# An antibody Fv against the molybdopterin synthase sulfur carrier subunit

A phenylalanine sits between a pair of prolines and the closing Ala-Gly-Gly of the molybdopterin synthase sulfur carrier subunit from Bacteroidota, the one aromatic side chain in an otherwise spare tail. This protein was the target for an antibody Fv whose heavy chain (HC) and light chain (LC) were mutated in a series of candidates. All structures and binding changes described here came from computational prediction, and none was observed experimentally.

Target sequence: MKVCVKYFGMIAESAGKIEEVLELEQGLSIKELKDQQLKKYQIRDAESVQIAVNQNLDNEVELKDGDEVAFLPPFAGG

Starting Fv: VH: QVQLQQPGSELVRPGASVKLSCKASGYDFTDDWLHWVKQRPGQGLEWIGNIFPALALKNYNEKFKRKATLTVDTSSNTAYMELSSLTSEDSAVYFCTVESMKYWGQGTSVTVSS VL: DVVMTQTPLSLPVSLGDQASISCRSSQSLDDSDGNTSLHWYLQKPGQSPKLLIYKVSNRASGVPDRFSGSGSGTDFTLKISRVEAEDLGVYFCSQTHKNTTTFGGGTKLEIK

A model of the two together, with the target as the first chain:
């Protein structure tokens, strides 16, 4: 499946890009995607990063082909 | 230098609405959460909600979902909060805050007076 | 919603004393990822809140080392090793969980 990943704030600076299209295995979870991309780009404070899927922050569903996944800065804390 | 400019005060009548502004500078306005916080005189802080301007993505404290409406104007780097159906319980100082709630505006004092 | 309870409500001190402020949450703030989004603010009279401590124990930039934070689970503490005049004001804890932020009721640090 293909997803568009977008990076905001200091996450974009660490990744060296603002977006990319990823080819993912079916059934990859939102948490697994978050963990792999934060590890790939060595982003500190990884647990504080917020994820929105199709502009929705409460993401209990599986990723689907064509989803937009946004990596957002934390609400609070430094 | 991050700065948030808010008007000092607003005097409004019960039942009316008011639109509070928060003009931001010194950081990428579209690329961070902007939060609104209420403080009644002599009382604590209540988080109202936030907005992520690049996506117009909003979160509201359930208590304020029917009271507050958050918007932004990215061309002027200004966030807005509209408070509707004002009562004396809405008389408070309202702050905006950004960069993980590190930088705060000086607040707007709203007085609802008959 | 997570309720944050601070004690004491008022803390009279002499300059140079140690001060200790407690913050308790209605549920554990330790999430499955090990995050603890518990923060401390100081609001001086007539001013906006200022971030002191983030994520339990990390001092914000420019905050003196006489401020320290600790705790886990539901119990958190802010300590000031030697109170100075500029430390007087109201201290708030806050937490963020599941897209919601809540604040404690505040602790007023004042001179005896």

Residues are numbered sequentially along each chain, without an antibody numbering scheme. In the starting model, target F75 lay against HC W33, HC H35 and CDR-L3. CDR-H2 covered target F8 and L72, CDR-H3 met the tail at target A76 and G77, and the LC faced the acidic target residues D45 and E47.

## The light chain at the acidic patch and tail

The first candidate, LC D31N in CDR-L1, left predicted affinity about the same. The aspartate had made no steady target contact, while the asparagine rested against target E47. Removing a negative charge beside an acidic patch is chemically reasonable, but LC D33 now lay near the like-charged target D45, which may have offset any benefit. The starting design was retained.

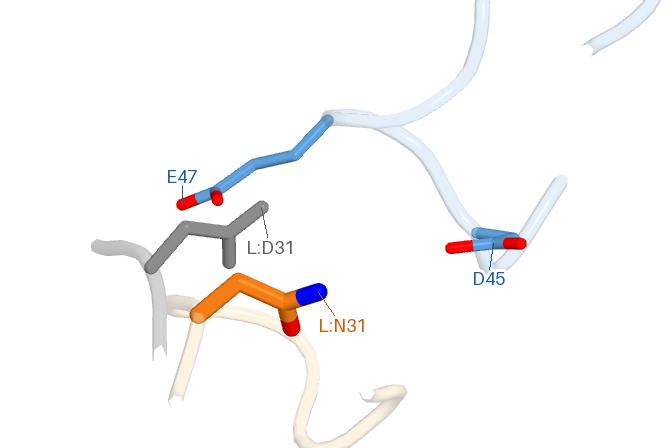
LC D31N near target D45 and E47, with the old binder laid onto the new pose, the old side chain gray, the new one orange and target residues blue. Only one of the repeated predictions is pictured each time, with dashes for its possible hydrogen bonds; a bond that most other predictions lack is treated as absent in the text.

LC Y54K, in the framework, also made little difference to predicted affinity and was not kept. The tyrosine had lain against target G77 and G78, whereas the lysine only grazed G77. HC S100 moved its hydrogen bond from the backbone of target G77 to that of G78, suggesting that the tail could adjust at little cost.

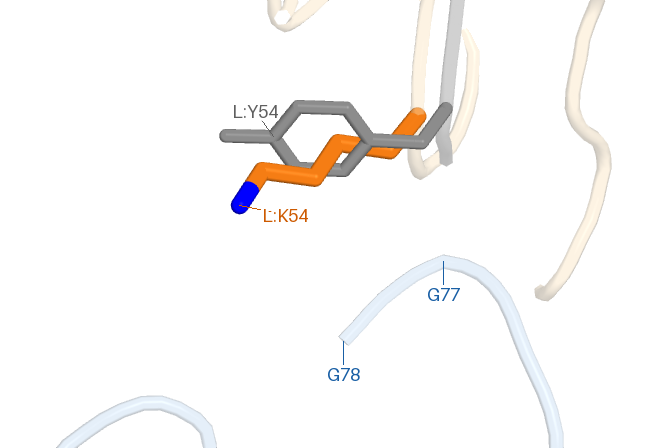
LC Y54K with target G77 and G78.

## CDR-H2 and the target's strands

Predicted affinity was lower for HC L55W combined with LC N35T. The leucine in CDR-H2 had contacted target F8, but the tryptophan spread across target A52, Q55, E68 and A70, and HC A54 also lost F8. In CDR-L1, the threonine hydrogen-bonded to target D45, where the asparagine had only brushed E47. The bulky ring may have unseated CDR-H2, though the effects of the mutations could not be separated.

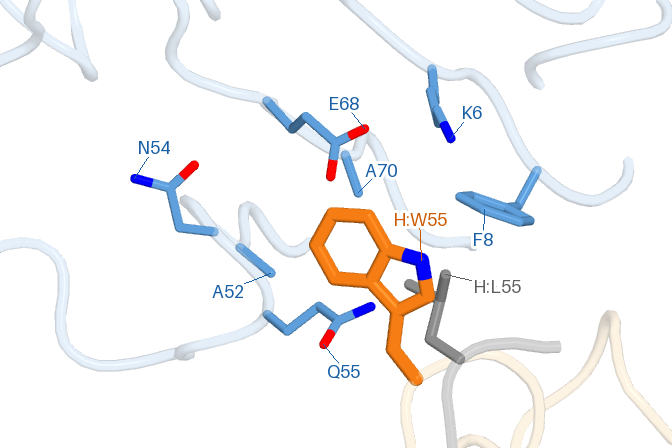
HC L55W among target F8, A52, Q55, E68 and A70.

HC L57A gave higher predicted affinity and became the best design so far. The leucine had contacted target Q55 and L57, and the alanine kept only the latter. Around it, HC L55 reached target L72, HC W33 met target Q50, and HC N59 hydrogen-bonded to Q50. The smaller side chain probably let CDR-H2 settle differently against the strands. That apparently outweighed the loss of HC D31 from target F8, of HC W33 from target P73, and of the hydrogen bond between HC H35 and the target F75 backbone.

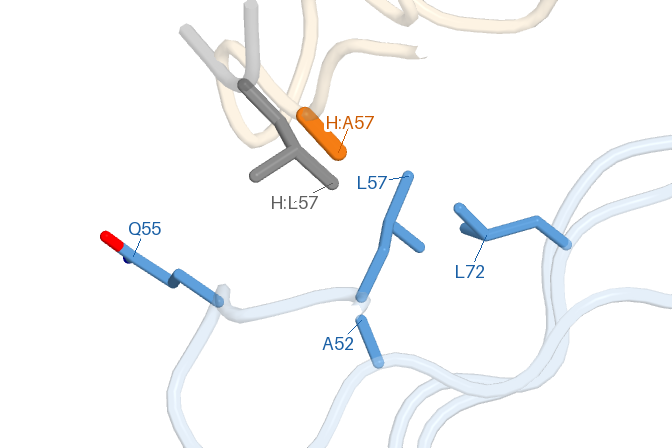
HC L57A with target A52, Q55, L57 and L72.

With HC F52I and LC S32K added, predicted affinity was lower than for the best design so far. The phenylalanine in CDR-H2 had spanned target F8, L72 and P73, while the shorter isoleucine missed F8. In CDR-L1, the lysine kept the backbone hydrogen bond to target E47 but lost the one made by the serine side chain, despite its complementary charge. HC W33 also left target Q50, and LC N35 left target D45. Either mutation could have been responsible.

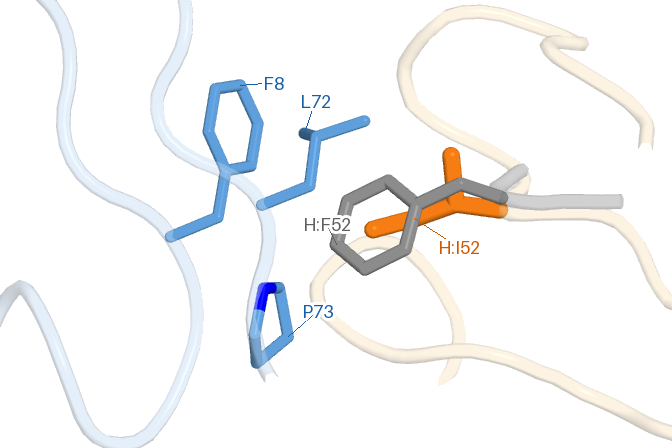
HC F52I with target F8, L72 and P73.

## CDR-L1 and CDR-L3

A candidate carrying LC D33S, N99R and T101S was about level in predicted affinity and was set aside. In CDR-L1, the serine gave up the aspartate's hydrogen bond to the target A46 backbone and only skimmed target R44, D45 and A46. In CDR-L3, the arginine added a hydrogen bond to target Q50, which the asparagine had simply touched, while LC S101 lost the threonine's faint contact with target F75. Gains and losses may have cancelled.

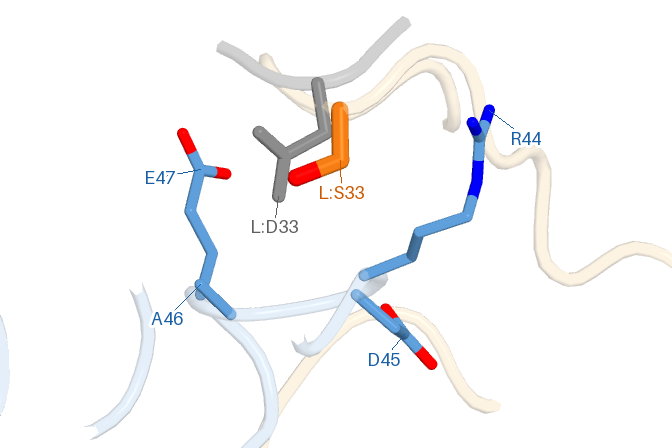
LC D33S with target R44, D45, A46 and E47.

LC N35I together with LC S37N produced higher predicted affinity, and both mutations were carried forward. The isoleucine lay against target D45, as the asparagine had. LC S37 had been in marginal contact with target S48 and A76, whereas the longer N37 hydrogen-bonded to D45. An amide donating to a carboxylate is a plausible source of the gain, but neither mutation was tried alone.

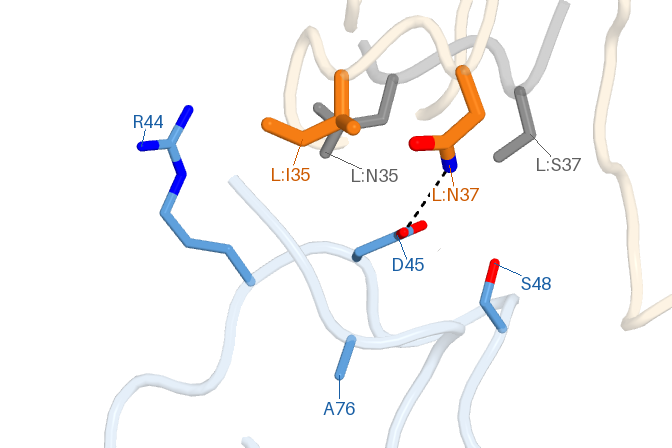
LC S37N and N35I with target R44, D45, S48 and A76.

Predicted affinity was essentially unchanged by LC K98Y, which was not adopted. The lysine in CDR-L3 had no steady contact, and the tyrosine scarcely reached target E47, so the position appeared peripheral. New contacts of HC N59 with target F75 and HC S100 with target A76 brought no net gain.

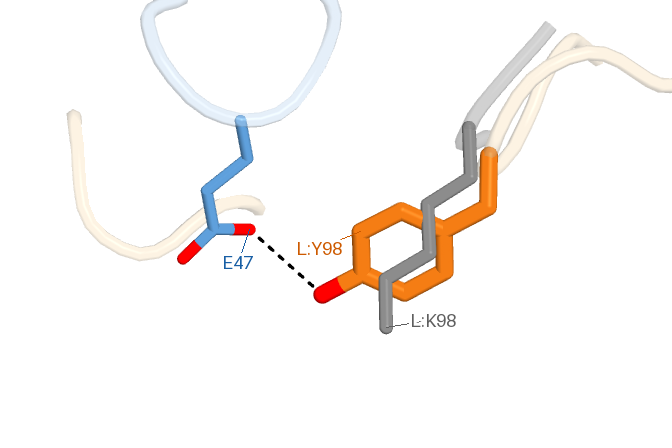
LC K98Y beside target E47.

For LC D33F, predicted affinity was lower. The aspartate had hydrogen-bonded to the backbone of target D45 and A46, at the start of a short helix, where exposed backbone amides often welcome a carboxylate. The phenylalanine leaned on target A46 and E47 but could not replace those bonds. Since serine had been tolerated in an earlier combination, the ring's bulk or lack of polarity may have mattered more than the lost charge.

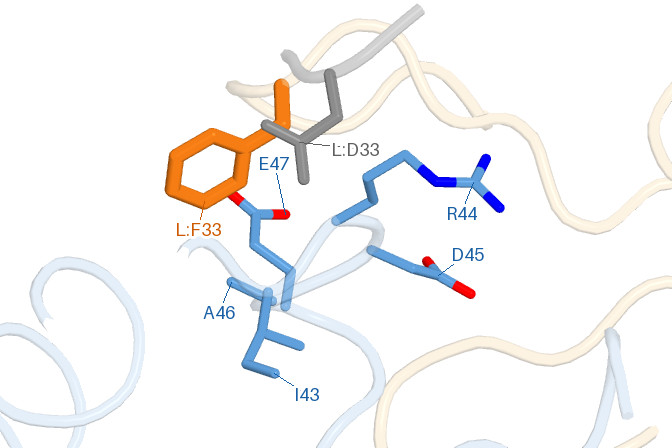
LC D33F beside target R44, D45, A46 and E47.

## The heavy chain across the strands and tail

Pairing HC L55Y with HC S100G left predicted affinity far lower. The tyrosine traded the leucine's contact with target L72 for target F8, A52, Q55 and A70, plus a hydrogen bond to E68. In CDR-H3, the glycine lost the serine's hydrogen bonds to the backbone of target A76 and G77 and hardly met the tail. Both candidates with a large ring at HC 55 thus fared poorly despite broader contact, though here a looser hold on the tail could equally explain the drop.

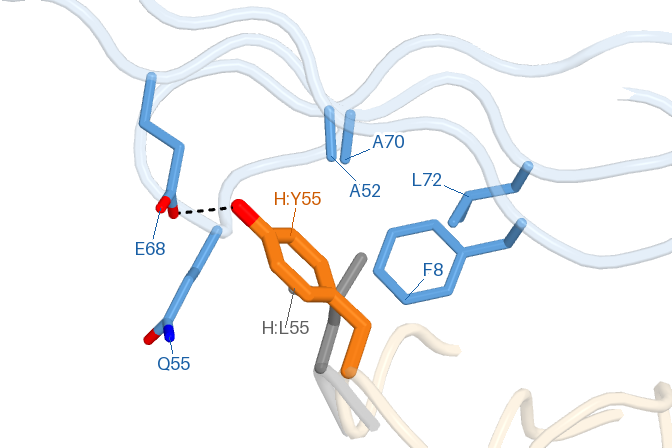
HC L55Y among target F8, A52, Q55, E68, A70 and L72.

HC F52M alone resulted in much lower predicted affinity. The methionine touched the same target residues, F8, L72 and P73, and HC W33 even regained P73, so the contacts did not explain the result. A flat, rigid ring may fit between an aromatic residue and a proline better than an aliphatic chain does, which would also agree with the earlier isoleucine candidate.

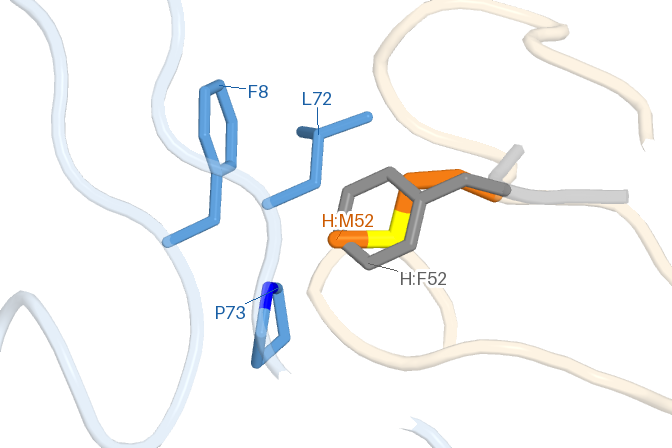
HC F52M with target F8, L72 and P73.

Predicted affinity was also lower with HC A57I. The isoleucine contacted target Q55, L57 and L72, where the alanine had met only L57, but HC L55 lost its own contact with L72. Alanine had now outperformed both leucine and isoleucine, suggesting that bulk here kept neighboring residues from their preferred places.

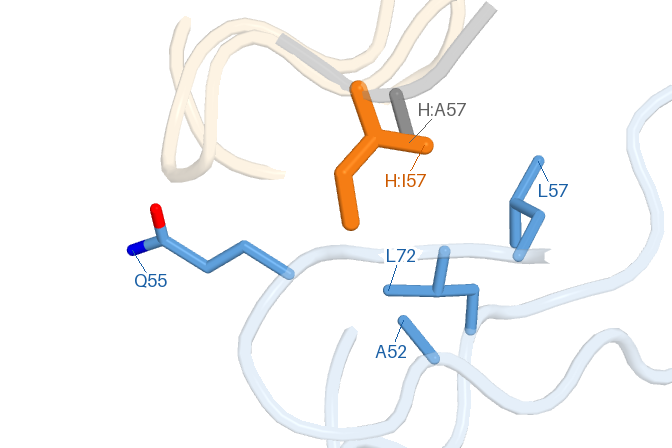
HC A57I with target A52, Q55, L57 and L72.

## Around F75 and the C-terminal glycines

HC S100E with LC D31N had no clear effect on predicted affinity, and the best design so far stood. The glutamate lay along target F75, A76 and G77 and hydrogen-bonded to the G78 backbone, in place of the serine's bonds to A76 and G77. LC D31 had by now come close to the like charges of target D45 and E47. The asparagine removed that repulsion and hydrogen-bonded to D45, yet the pair yielded no net benefit.

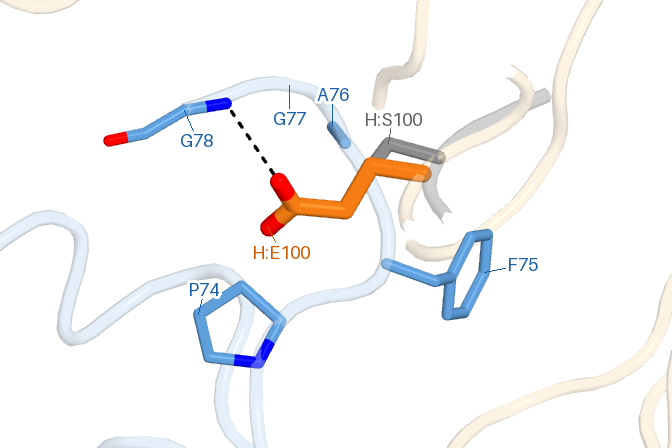
HC S100E along target F75, A76, G77 and G78.

LC Y54L likewise kept predicted affinity about steady and was not retained. The tyrosine had touched target G78, while the leucine made no lasting contact. Together with the lysine result, this suggested that the ring contributed little against the terminal glycines.

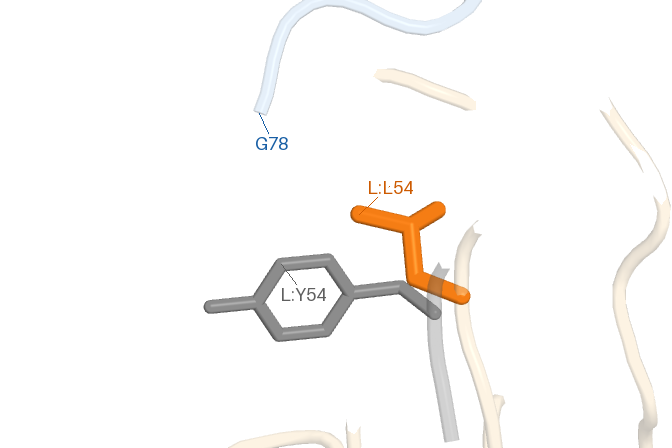
LC Y54L near target G78.

The combination of HC S100K, LC D31N and LC N99R matched the best design so far in predicted affinity without replacing it. The lysine ran along target F75, A76 and G77 but lacked the serine's hydrogen bonds, and LC N31 touched target E47 without charge repulsion. The arginine kept target Q50 and hydrogen-bonded to the target L57 backbone, but gave up the asparagine's contact with F75. HC H35 regained its bond to the F75 backbone.

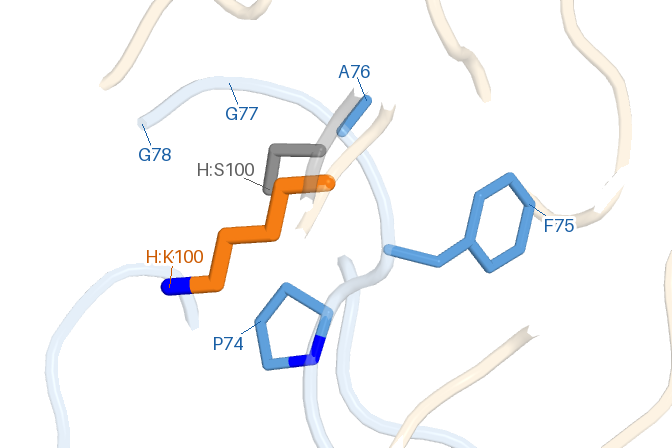
HC S100K along target F75, A76, G77 and G78.

When HC S100K and LC D31N were joined instead by LC T101V, predicted affinity was higher, and all three were kept. The lysine touched only target A76, and LC N31 hydrogen-bonded to target D45. The valine packed against target F75, which the threonine had merely grazed. HC N59 also met F75 and HC H35 bonded to its backbone, while LC T96 left it. Because this candidate differed from the previous one only at LC 99 and 101, the gain plausibly came from better enclosure of F75 by the nonpolar valine, the retained asparagine, or both.

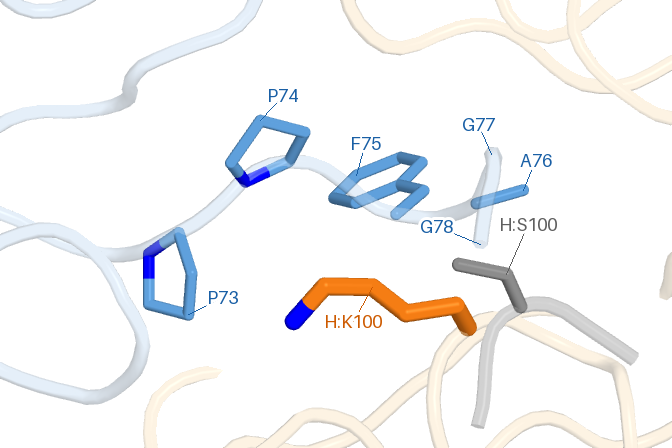
HC S100K with target P73, P74, F75, A76, G77 and G78.

## The whole interface

That candidate was the best overall, with a confidently modelled interface and far higher predicted affinity than the starting Fv. It carried HC L57A and S100K, and LC D31N, N35I, S37N and T101V.

Final Fv: VH: QVQLQQPGSELVRPGASVKLSCKASGYDFTDDWLHWVKQRPGQGLEWIGNIFPALAAKNYNEKFKRKATLTVDTSSNTAYMELSSLTSEDSAVYFCTVEKMKYWGQGTSVTVSS VL: DVVMTQTPLSLPVSLGDQASISCRSSQSLDNSDGITNLHWYLQKPGQSPKLLIYKVSNRASGVPDRFSGSGSGTDFTLKISRVEAEDLGVYFCSQTHKNTVTFGGGTKLEIK

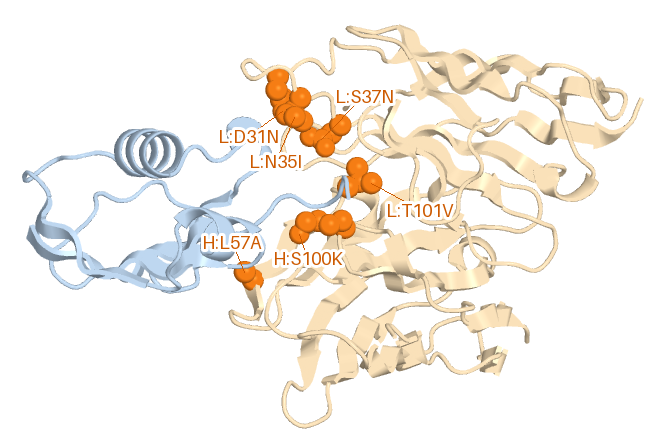
The final complex, with the target pale blue, the binder pale orange and side chains that differ from the start as orange spheres.

The predictions favored a close enclosure around target F75, built from HC W33, H35, W47, N50 and N59 and LC N99 and V101. Over target F8, L72 and P73, they favored phenylalanine at HC 52, supported by leucine at HC 55 and a small residue at HC 57. At target D45, E47 and S48, the preferred design used neutral hydrogen-bonding side chains, LC N31, S32 and N37, with LC I35 packed alongside and LC D33 bonding to the target backbone.

LC 54 and 98 tolerated the substitutions tried, and HC 100 accepted long side chains of either charge in combination with other mutations. The predictions argued against methionine at HC 52, bulk at HC 57 and phenylalanine at LC 33. Large rings at HC 55, isoleucine at HC 52, lysine at LC 32, threonine at LC 35 and glycine at HC 100 were also suspect, although each was tried only alongside another mutation.